# Designing a minibinder against antibiotic biosynthesis monooxygenase

Our target is antibiotic biosynthesis monooxygenase from Alphaproteobacteria.

Here is its sequence: MIIVNGKIETGTAEDIERVSAALRARMERTRQEPGCIDYSFAIEVGAPNVMHVLEKWESEDALNTHLQVPDEAFSQAIATANVKSASIIAYTATGERVLR

And here is our starting minibinder: SEYYLFQAAAVNYYLKKLKEAIKNGGSPEEARRLLKALKKALDEFYEAIKNFGKSPQARKDFEKALKDLVKVEKEVEAFLKREEEREERERQQ

The predicted pose of the binder on its target:
């Protein structure tokens, strides 16, 4: 099982708002990919120009297949978002348990 | 394309901001800060390529970004030199 966490900062909150339709379309499409358990973008509370991407994949193979899927429309939209920084990291999870 | 998308966007953002600062009378301090941010964004781009595999397209995109950095770094050096000379002339008046 693979967990992916990303943190993306844009120039302004309006930069994220401008691309929100593309973010929604991306989430819908990616959630239908083989081995995708979760895929979401979320705005950081108190920092509306900061968003997080949260992903959960059944396997490394599923994630690697996803990373090779072309999405030119999404790429073009993100090019307009004035991205200032991005950190996206994958973690190999050996298990999970319910905490609450 | 997919696994370096956000990193490539950040590189292009700082390239644009740096060129604007040089052209539109930004301060030497702002130009230095933006150049440092551009180099950091490019390091993150490289790490994305290294960690998620290489493709011919990813390599081409990264090589272009490196060429753009070399070019803009020369422009920043020239800008900083002109601003230093201007400040020296002002101190002597």
């Amino acid at each position: 099982m693979i967990i992916v966490n990303g943190k993306i900062e844009t120039g302004t909150a309006e930069d994220i708002e401008r691309v929100s339709a593309a973010l929604r379309a991306r989430m819908e499409r990616t959630r239908q990919e083989p081995g995708c358990i979760d895929y979401s973008f979320a705005i950081e509370v108190g920092a509306p120009n900061v968003m997080h991407v949260l992903e959960k994949w059944e396997s490394e193979d599923a994630l690697n297949t996803h990373l090779q899927v072309p999405d030119e429309a999404f790429s073009q939209a993100i090019a307009t978002a004035n991205v200032k920084s991005a950190s996206i990291i994958a973690y190999t999870a050996t298990g999970e348990r319910v905490l609450r | 394309s997919e696994y370096y998308l956000f990193q490539a966007a950040a590189v292009n953002y700082y390239l644009k901001k740096l060129k604007e600062a040089i052209k539109n009378g930004g301060s030497p301090e702002e130009a230095r800060r933006l150049l440092k941010a551009l180099k950091k964004a490019l390091d993150e781009f490289y790490e994305a390529i290294k960690n998620f595999g290489k493709s011919p397209q990813a390599r081409k995109d990264f090589e272009k970004a490196l060429k753009d950095l070399v070019k803009v770094e020369k422009e920043v050096e020239a800008f900083l030199k002109r601003e230093e000379e201007r400040e020296e002339r002002e101190r002597q008046q």

Every structure and binding outcome we discuss is computed, and none is measured.

## Design 1: Y3I/Y14G

We begin with two tyrosines on the binder's first helix. Y3 rests against target L67, while Y14 touches target K84 and hydrogen-bonds to its backbone. The Y3I/Y14G variant's affinity is estimated to be close to that of the starting design, which we keep. Isoleucine still reaches L67, and glycine gives up the K84 contacts, so those probably contribute little.

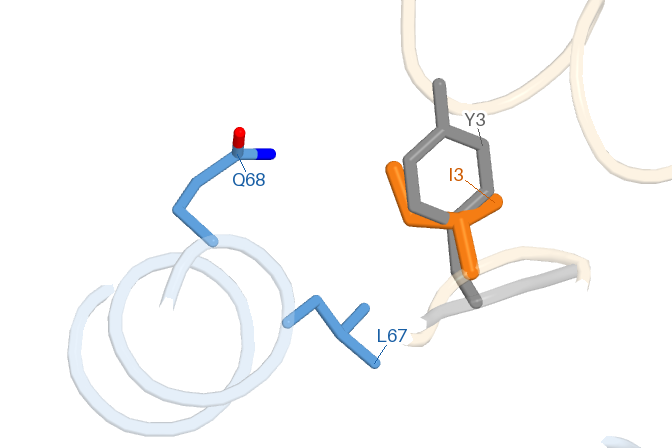
Y3I beside target L67 and Q68, with the old side chain gray, the new one orange and target residues blue. Each close-up shows one of several predicted models, with close polar atoms joined by dashes; the discussion ignores those that don't recur across predictions.

## Design 2: E2W/F6V/Y13D

Binder E2 forms a salt bridge with target R26 and touches L67. Binder F6 sits in a hydrophobic pocket of target I8, F41, F74, I78, A86 and I88, and binder Y13 lies along target N82, V83 and K84. In the prediction, E2W/F6V/Y13D looks like a far worse binder than the start. It cannot be placed reliably on the target, so we can only suspect the lost charge pair and missing rings.

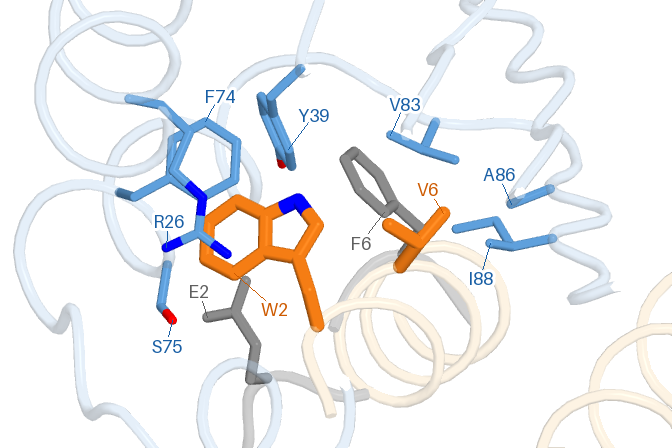
E2W and F6V laid onto the earlier pose, near target R26, Y39, F74 and I88.

## Design 3: L5D/E44N

Binder L5 leans on target F74, S75 and I78, while E44, on the binder's second helix, grazes target A86. Following L5D/E44N, predicted affinity increases relative to the start, and we carry both forward.

Aspartate hydrogen-bonds to target S75 and stays against I78, and binder E2 gains a hydrogen bond to target H66. Binder N44 makes no lasting contact. A short polar residue beside the serine is the likelier explanation, though we cannot separate the two substitutions.

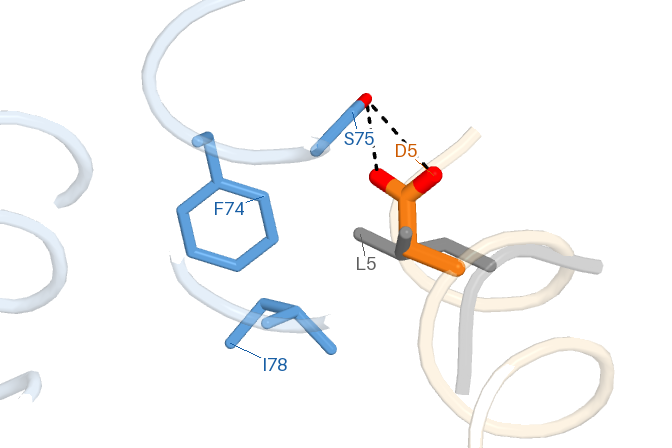
L5D beside target F74, S75 and I78.

## Design 4: E85A/Q93F

Now we move to binder E85, on the third helix, and Q93, at the chain's end. Neither holds a contact with the target. So, E85A/Q93F versus the best design so far: they are predicted to bind about the same. The new residues also stay clear of the target, which probably explains the tie, and we keep neither.

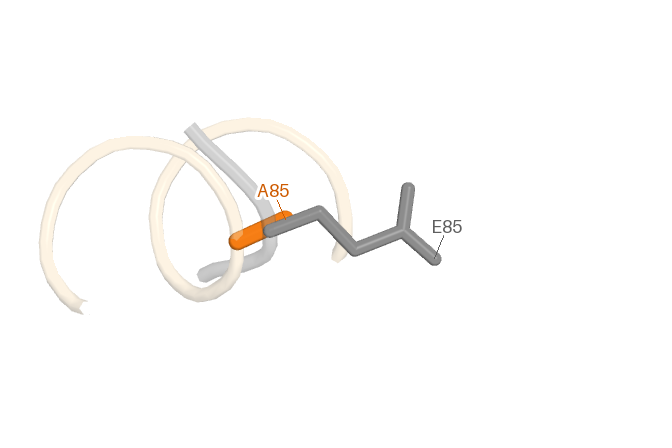
E85A, with no target residue close enough to draw.

## Design 5: D5H/F52I

Binder D5 hydrogen-bonds to target S75 and touches I78, and F52, on the binder's second helix, meets target L67. In this binder, D5H/F52I reduces predicted binding. Histidine keeps the S75 bond but loses I78, while binder I52 makes a backbone hydrogen bond to target Q68. Apparently, preserving the serine bond is not enough, although either substitution could be responsible.

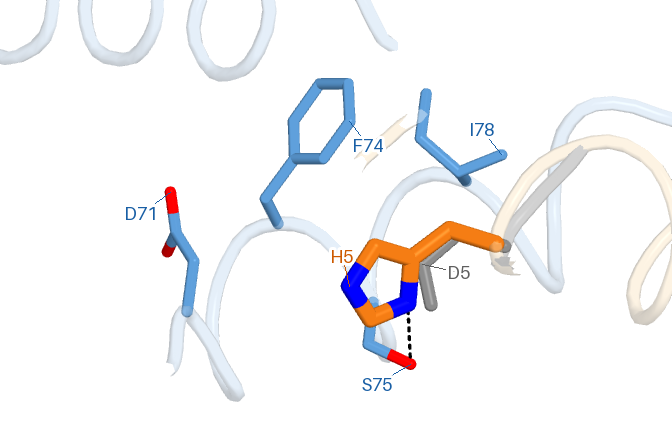
D5H near target D71, F74, S75 and I78.

## Design 6: Y13R/N44R

Binder Y13 lies against target N82 and K84, and binder N44 has no regular partner. The Y13R/N44R variant's affinity is estimated to be lower than that of the best design so far. Binder R13 keeps the same neighbours, R44 brushes target S85, and binder Y14 no longer rests on target K84. Perhaps extra positive charge is unwelcome near that lysine.

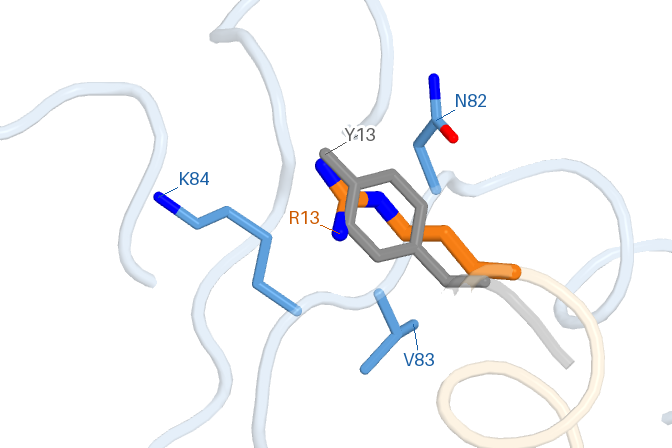
Y13R alongside target N82, V83 and K84.

## Design 7: D5F/Y13K

Here we replace binder D5, beside target S75 and I78, and binder Y13, beside target N82 and K84. As modelled, D5F/Y13K looks like a far worse binder than the best design so far. We get no trustworthy arrangement to inspect. Plausibly, phenylalanine adds bulk without the serine bond, and lysine again brings positive charge near K84.

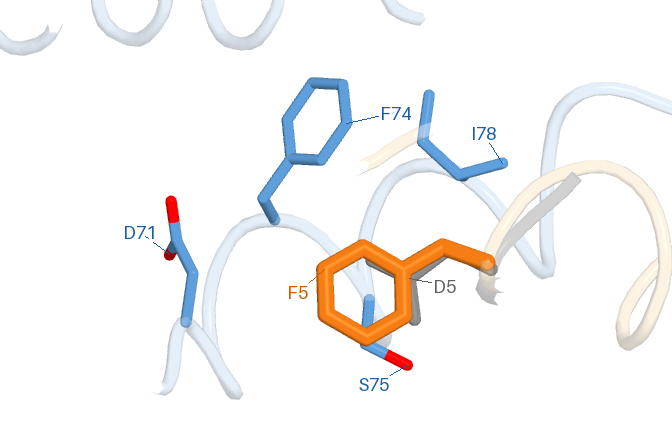
D5F with target D71, F74, S75 and I78.

## Design 8: Y3V/A10V

At this stage, binder Y3 touches target V4, L67 and I88 and hydrogen-bonds to E55. Binder A10 meets only target V83. Following Y3V/A10V, computed affinity increases over the best design so far, and both valines stay.

Binder V3 retains just I88, V10 spans target V83, K84 and S85, and binder D5 and F6 both gain target F74. Valine may fill space along the target strand, or removing the tyrosine may let the helix settle better.

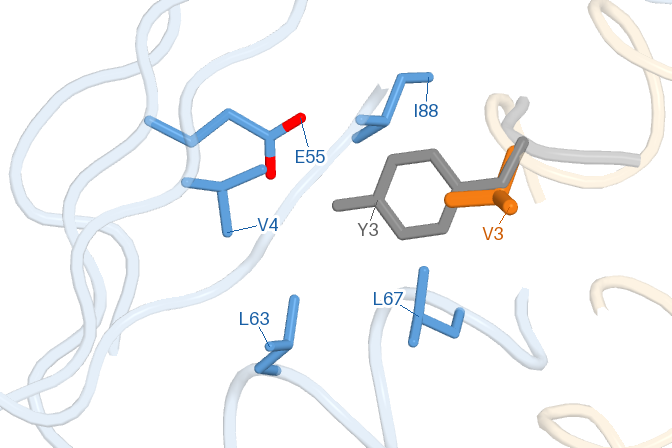
Y3V among target V4, E55, L63, L67 and I88.

## Design 9: D5L/V10P

Binder D5 now touches target F74, S75 and I78, keeping its serine bond, and binder V10 covers target V83 to S85. So, D5L/V10P versus the best design so far: the variant is predicted to bind far more weakly. Leucine only touches S75, without the bond, and proline loses S85. Binder E2 also loses target Y39. Proline lacks a backbone amide hydrogen, so it may well distort this helix.

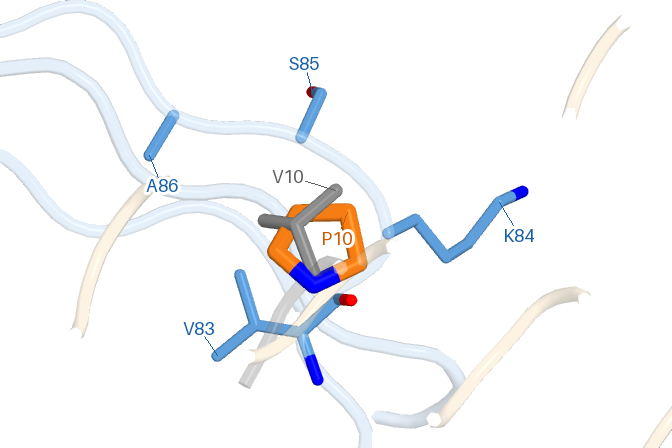
V10P facing target V83, K84, S85 and A86.

## Design 10: V10Y/Y13N/Y14W

These binder residues share one stretch of target: V10 touches target V83 to S85, Y13 touches target N82 to K84, and Y14 bonds to the target's K84 backbone. In this binder, V10Y/Y13N/Y14W sharply reduces predicted binding.

Tryptophan keeps the backbone bond, and asparagine touches N82 and bonds to the V83 backbone. But neither binder Y10 nor N13 nestles against target V83, and binder F6 loses target A86. The cost may lie in poorer hydrophobic fit.

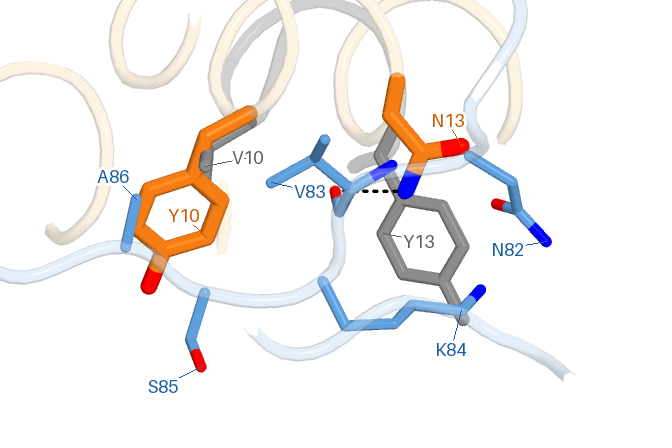
V10Y and Y13N along target N82 to A86.

## Design 11: D5V/A9D

Binder D5 sits against target F74, S75 and I78. One turn along, binder A9 faces target I78 and V83. The D5V/A9D variant's affinity is estimated to be far lower than that of the best design so far. Its placement is too uncertain to read contacts. Still, valine's side chain cannot hydrogen-bond, and aspartate at position 9 would probably push a charge against hydrophobic residues.

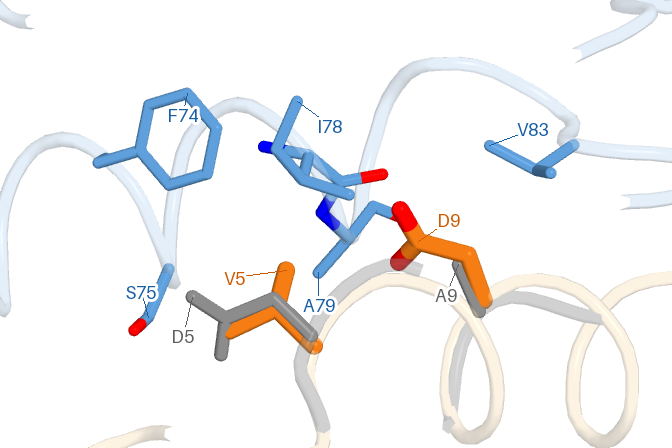
D5V and A9D laid onto the earlier pose, near target F74, S75, I78, A79 and V83.

## Design 12: E2V/F6V

By now, binder E2 pairs with target R26, hydrogen-bonds to Y39 and H66, and touches F74. Binder F6 fills its pocket, which also includes target M51. Computationally, E2V/F6V looks like a worse binder than the best design so far. Binder V2 touches target R26 and F74 without polar bonds, and V6 reaches only target I8, I78 and A86. Either the lost bonds or the underfilled pocket could explain this.

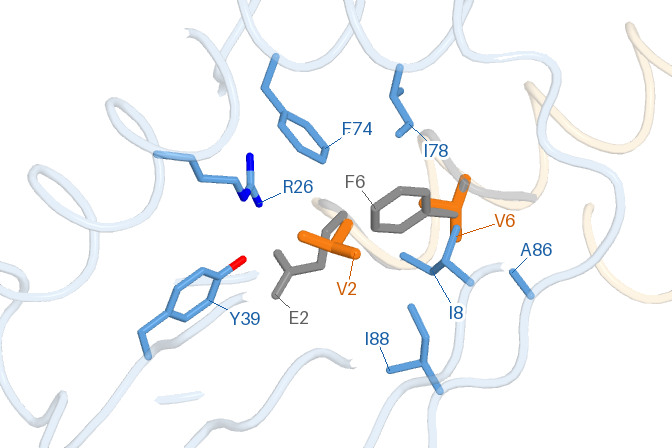
E2V and F6V among target I8, R26, Y39, F74, I78, A86 and I88.

## Design 13: V3Y/V10E

Binder V3 touches target I88, and binder V10 lies over target V83 to S85. Following V3Y/V10E, expected affinity decreases against the best design so far. Tyrosine regains target V4, L67 and the E55 hydrogen bond, but glutamate loses target V83, and binder F6 loses target A86. Notice that the tyrosine's extra contacts do not rescue the pair. A charge may suit the surface around V83 poorly.

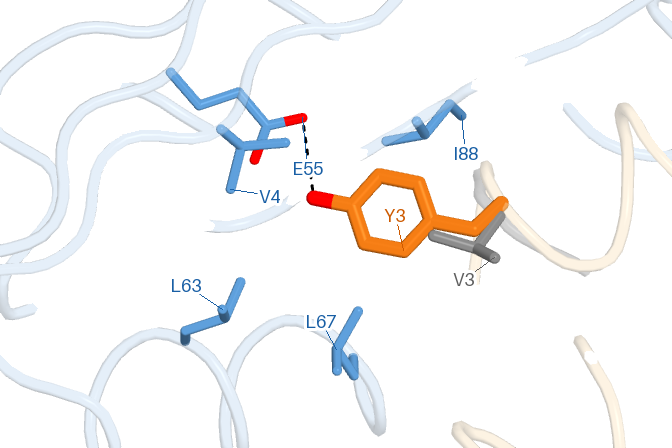
V3Y among target V4, E55, L63, L67 and I88.

## Design 14: D5Y/V10M

Again we take binder D5, bonded to target S75, and binder V10, over target V83 to S85. So, D5Y/V10M versus the best design so far: the variant is predicted to bind much more weakly. Tyrosine trades the serine bond for one to target D71's backbone and loses target I78. Methionine extends to target A86, which binder F6 loses. These larger side chains may crowd the helix out of position.

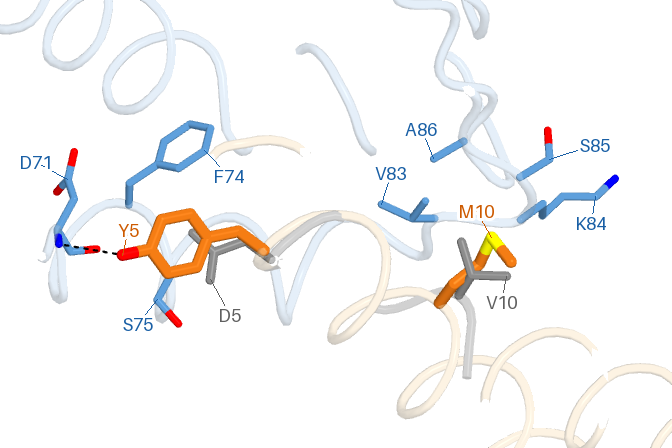
D5Y and V10M near target D71, F74, S75 and V83 to A86.

## Design 15: E2F/V10L

Binder E2 holds target R26, Y39 and H66, while binder V10 covers target V83 to S85. In this binder, E2F/V10L greatly reduces modelled binding. Leucine keeps valine's partners, and phenylalanine finds target R26, F41, V53, F74 and I88. Those contacts seem a poor exchange for a salt bridge and hydrogen bonds, though leucine's size may also matter.

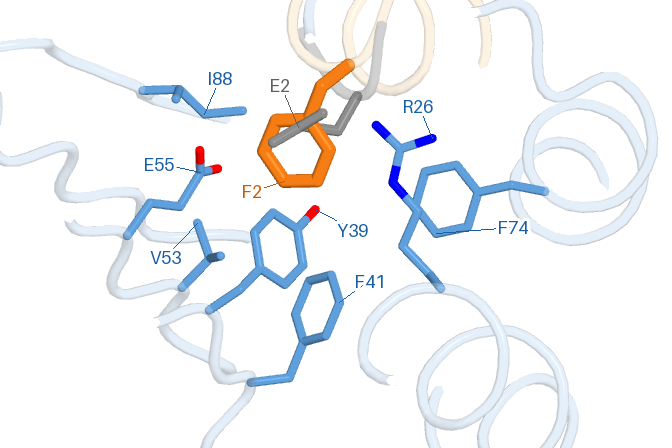
E2F among target R26, Y39, F41, V53, E55, F74 and I88.

## Design 16: E2R/Q7G

Binder E2 pairs with target R26 but also lies near the negative target E55. Binder Q7 hydrogen-bonds to target A86's backbone. The E2R/Q7G variant's affinity is estimated to be far below that of the best design so far. Arginine turns toward target V69, P70 and D71, with its charge still near R26, and glycine loses the A86 bond. Repulsion and a floppier helix are both plausible causes.

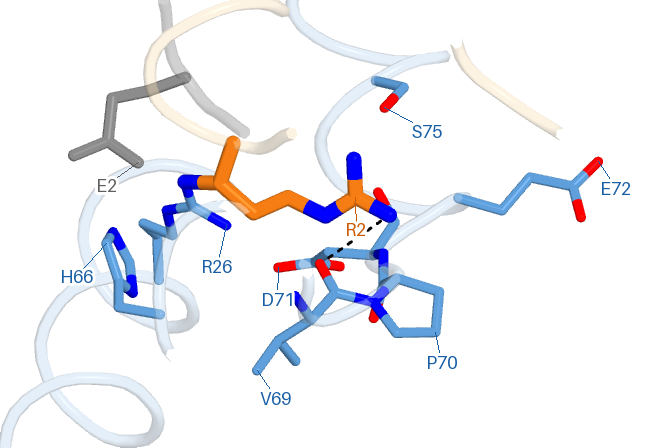
E2R near target R26, H66, V69, P70 and D71.

## Design 17: F52S/A58G/R59V

Binder F52 now makes a backbone hydrogen bond to target Q68. A58 and R59, on the binder's third helix, have no stable target partners. In the prediction, F52S/A58G/R59V looks like a better binder than the best design so far, and we keep all three. Serine only skims target L67 and Q68, and the other two remain off the interface. The contacts do not explain this gain.

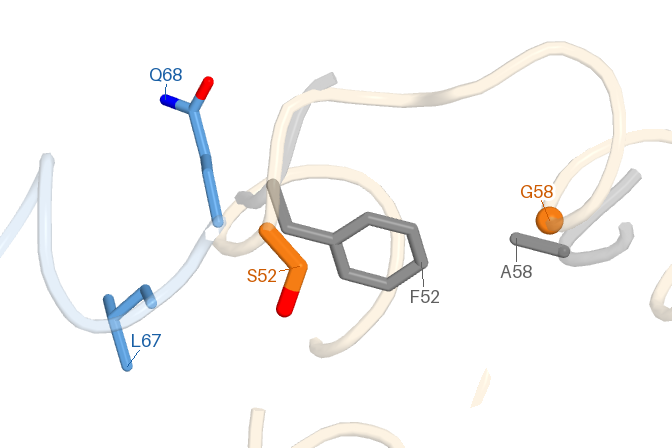
F52S and A58G, with target L67 and Q68.

## What this target wants

Design 17 is our overall best. It carries Y3V/L5D/A10V/E44N/F52S/A58G/R59V, has a confidently modelled interface, and is predicted to bind far better than the start.

Here is its sequence: SEVYDFQAAVVNYYLKKLKEAIKNGGSPEEARRLLKALKKALDNFYEAIKNSGKSPQGVKDFEKALKDLVKVEKEVEAFLKREEEREERERQQ

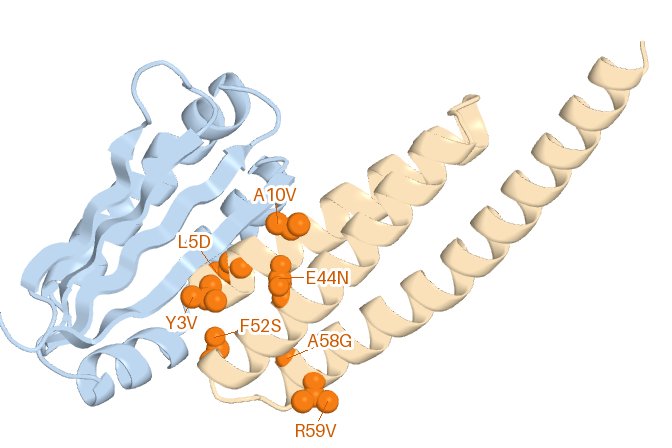
The final complex, with the target pale blue, the binder pale orange and side chains that differ from the start as orange spheres.

Our substitutions always come in groups, so each preference is an inference. The predictions favor an interface carried by the binder's first helix. They favor glutamate at position 2 for target R26, Y39 and H66, aspartate at 5 for target S75, and phenylalanine at 6 for the hydrophobic pocket. Around these, they favor small nonpolar residues: valine at 3 against target I88, and alanine at 9 and valine at 10 against target V83. Binder Q7 bonds to the target backbone and Y13 covers target N82 to K84, while binder Y14 and F52 appear replaceable.

The predictions disfavor designs with hydrophobic or positive residues at binder position 2, bulky or hydrophobic ones at 5, a smaller one at 6, or a charge at 9 or 13. At position 10, they steer us away from proline, glutamate and side chains larger than valine.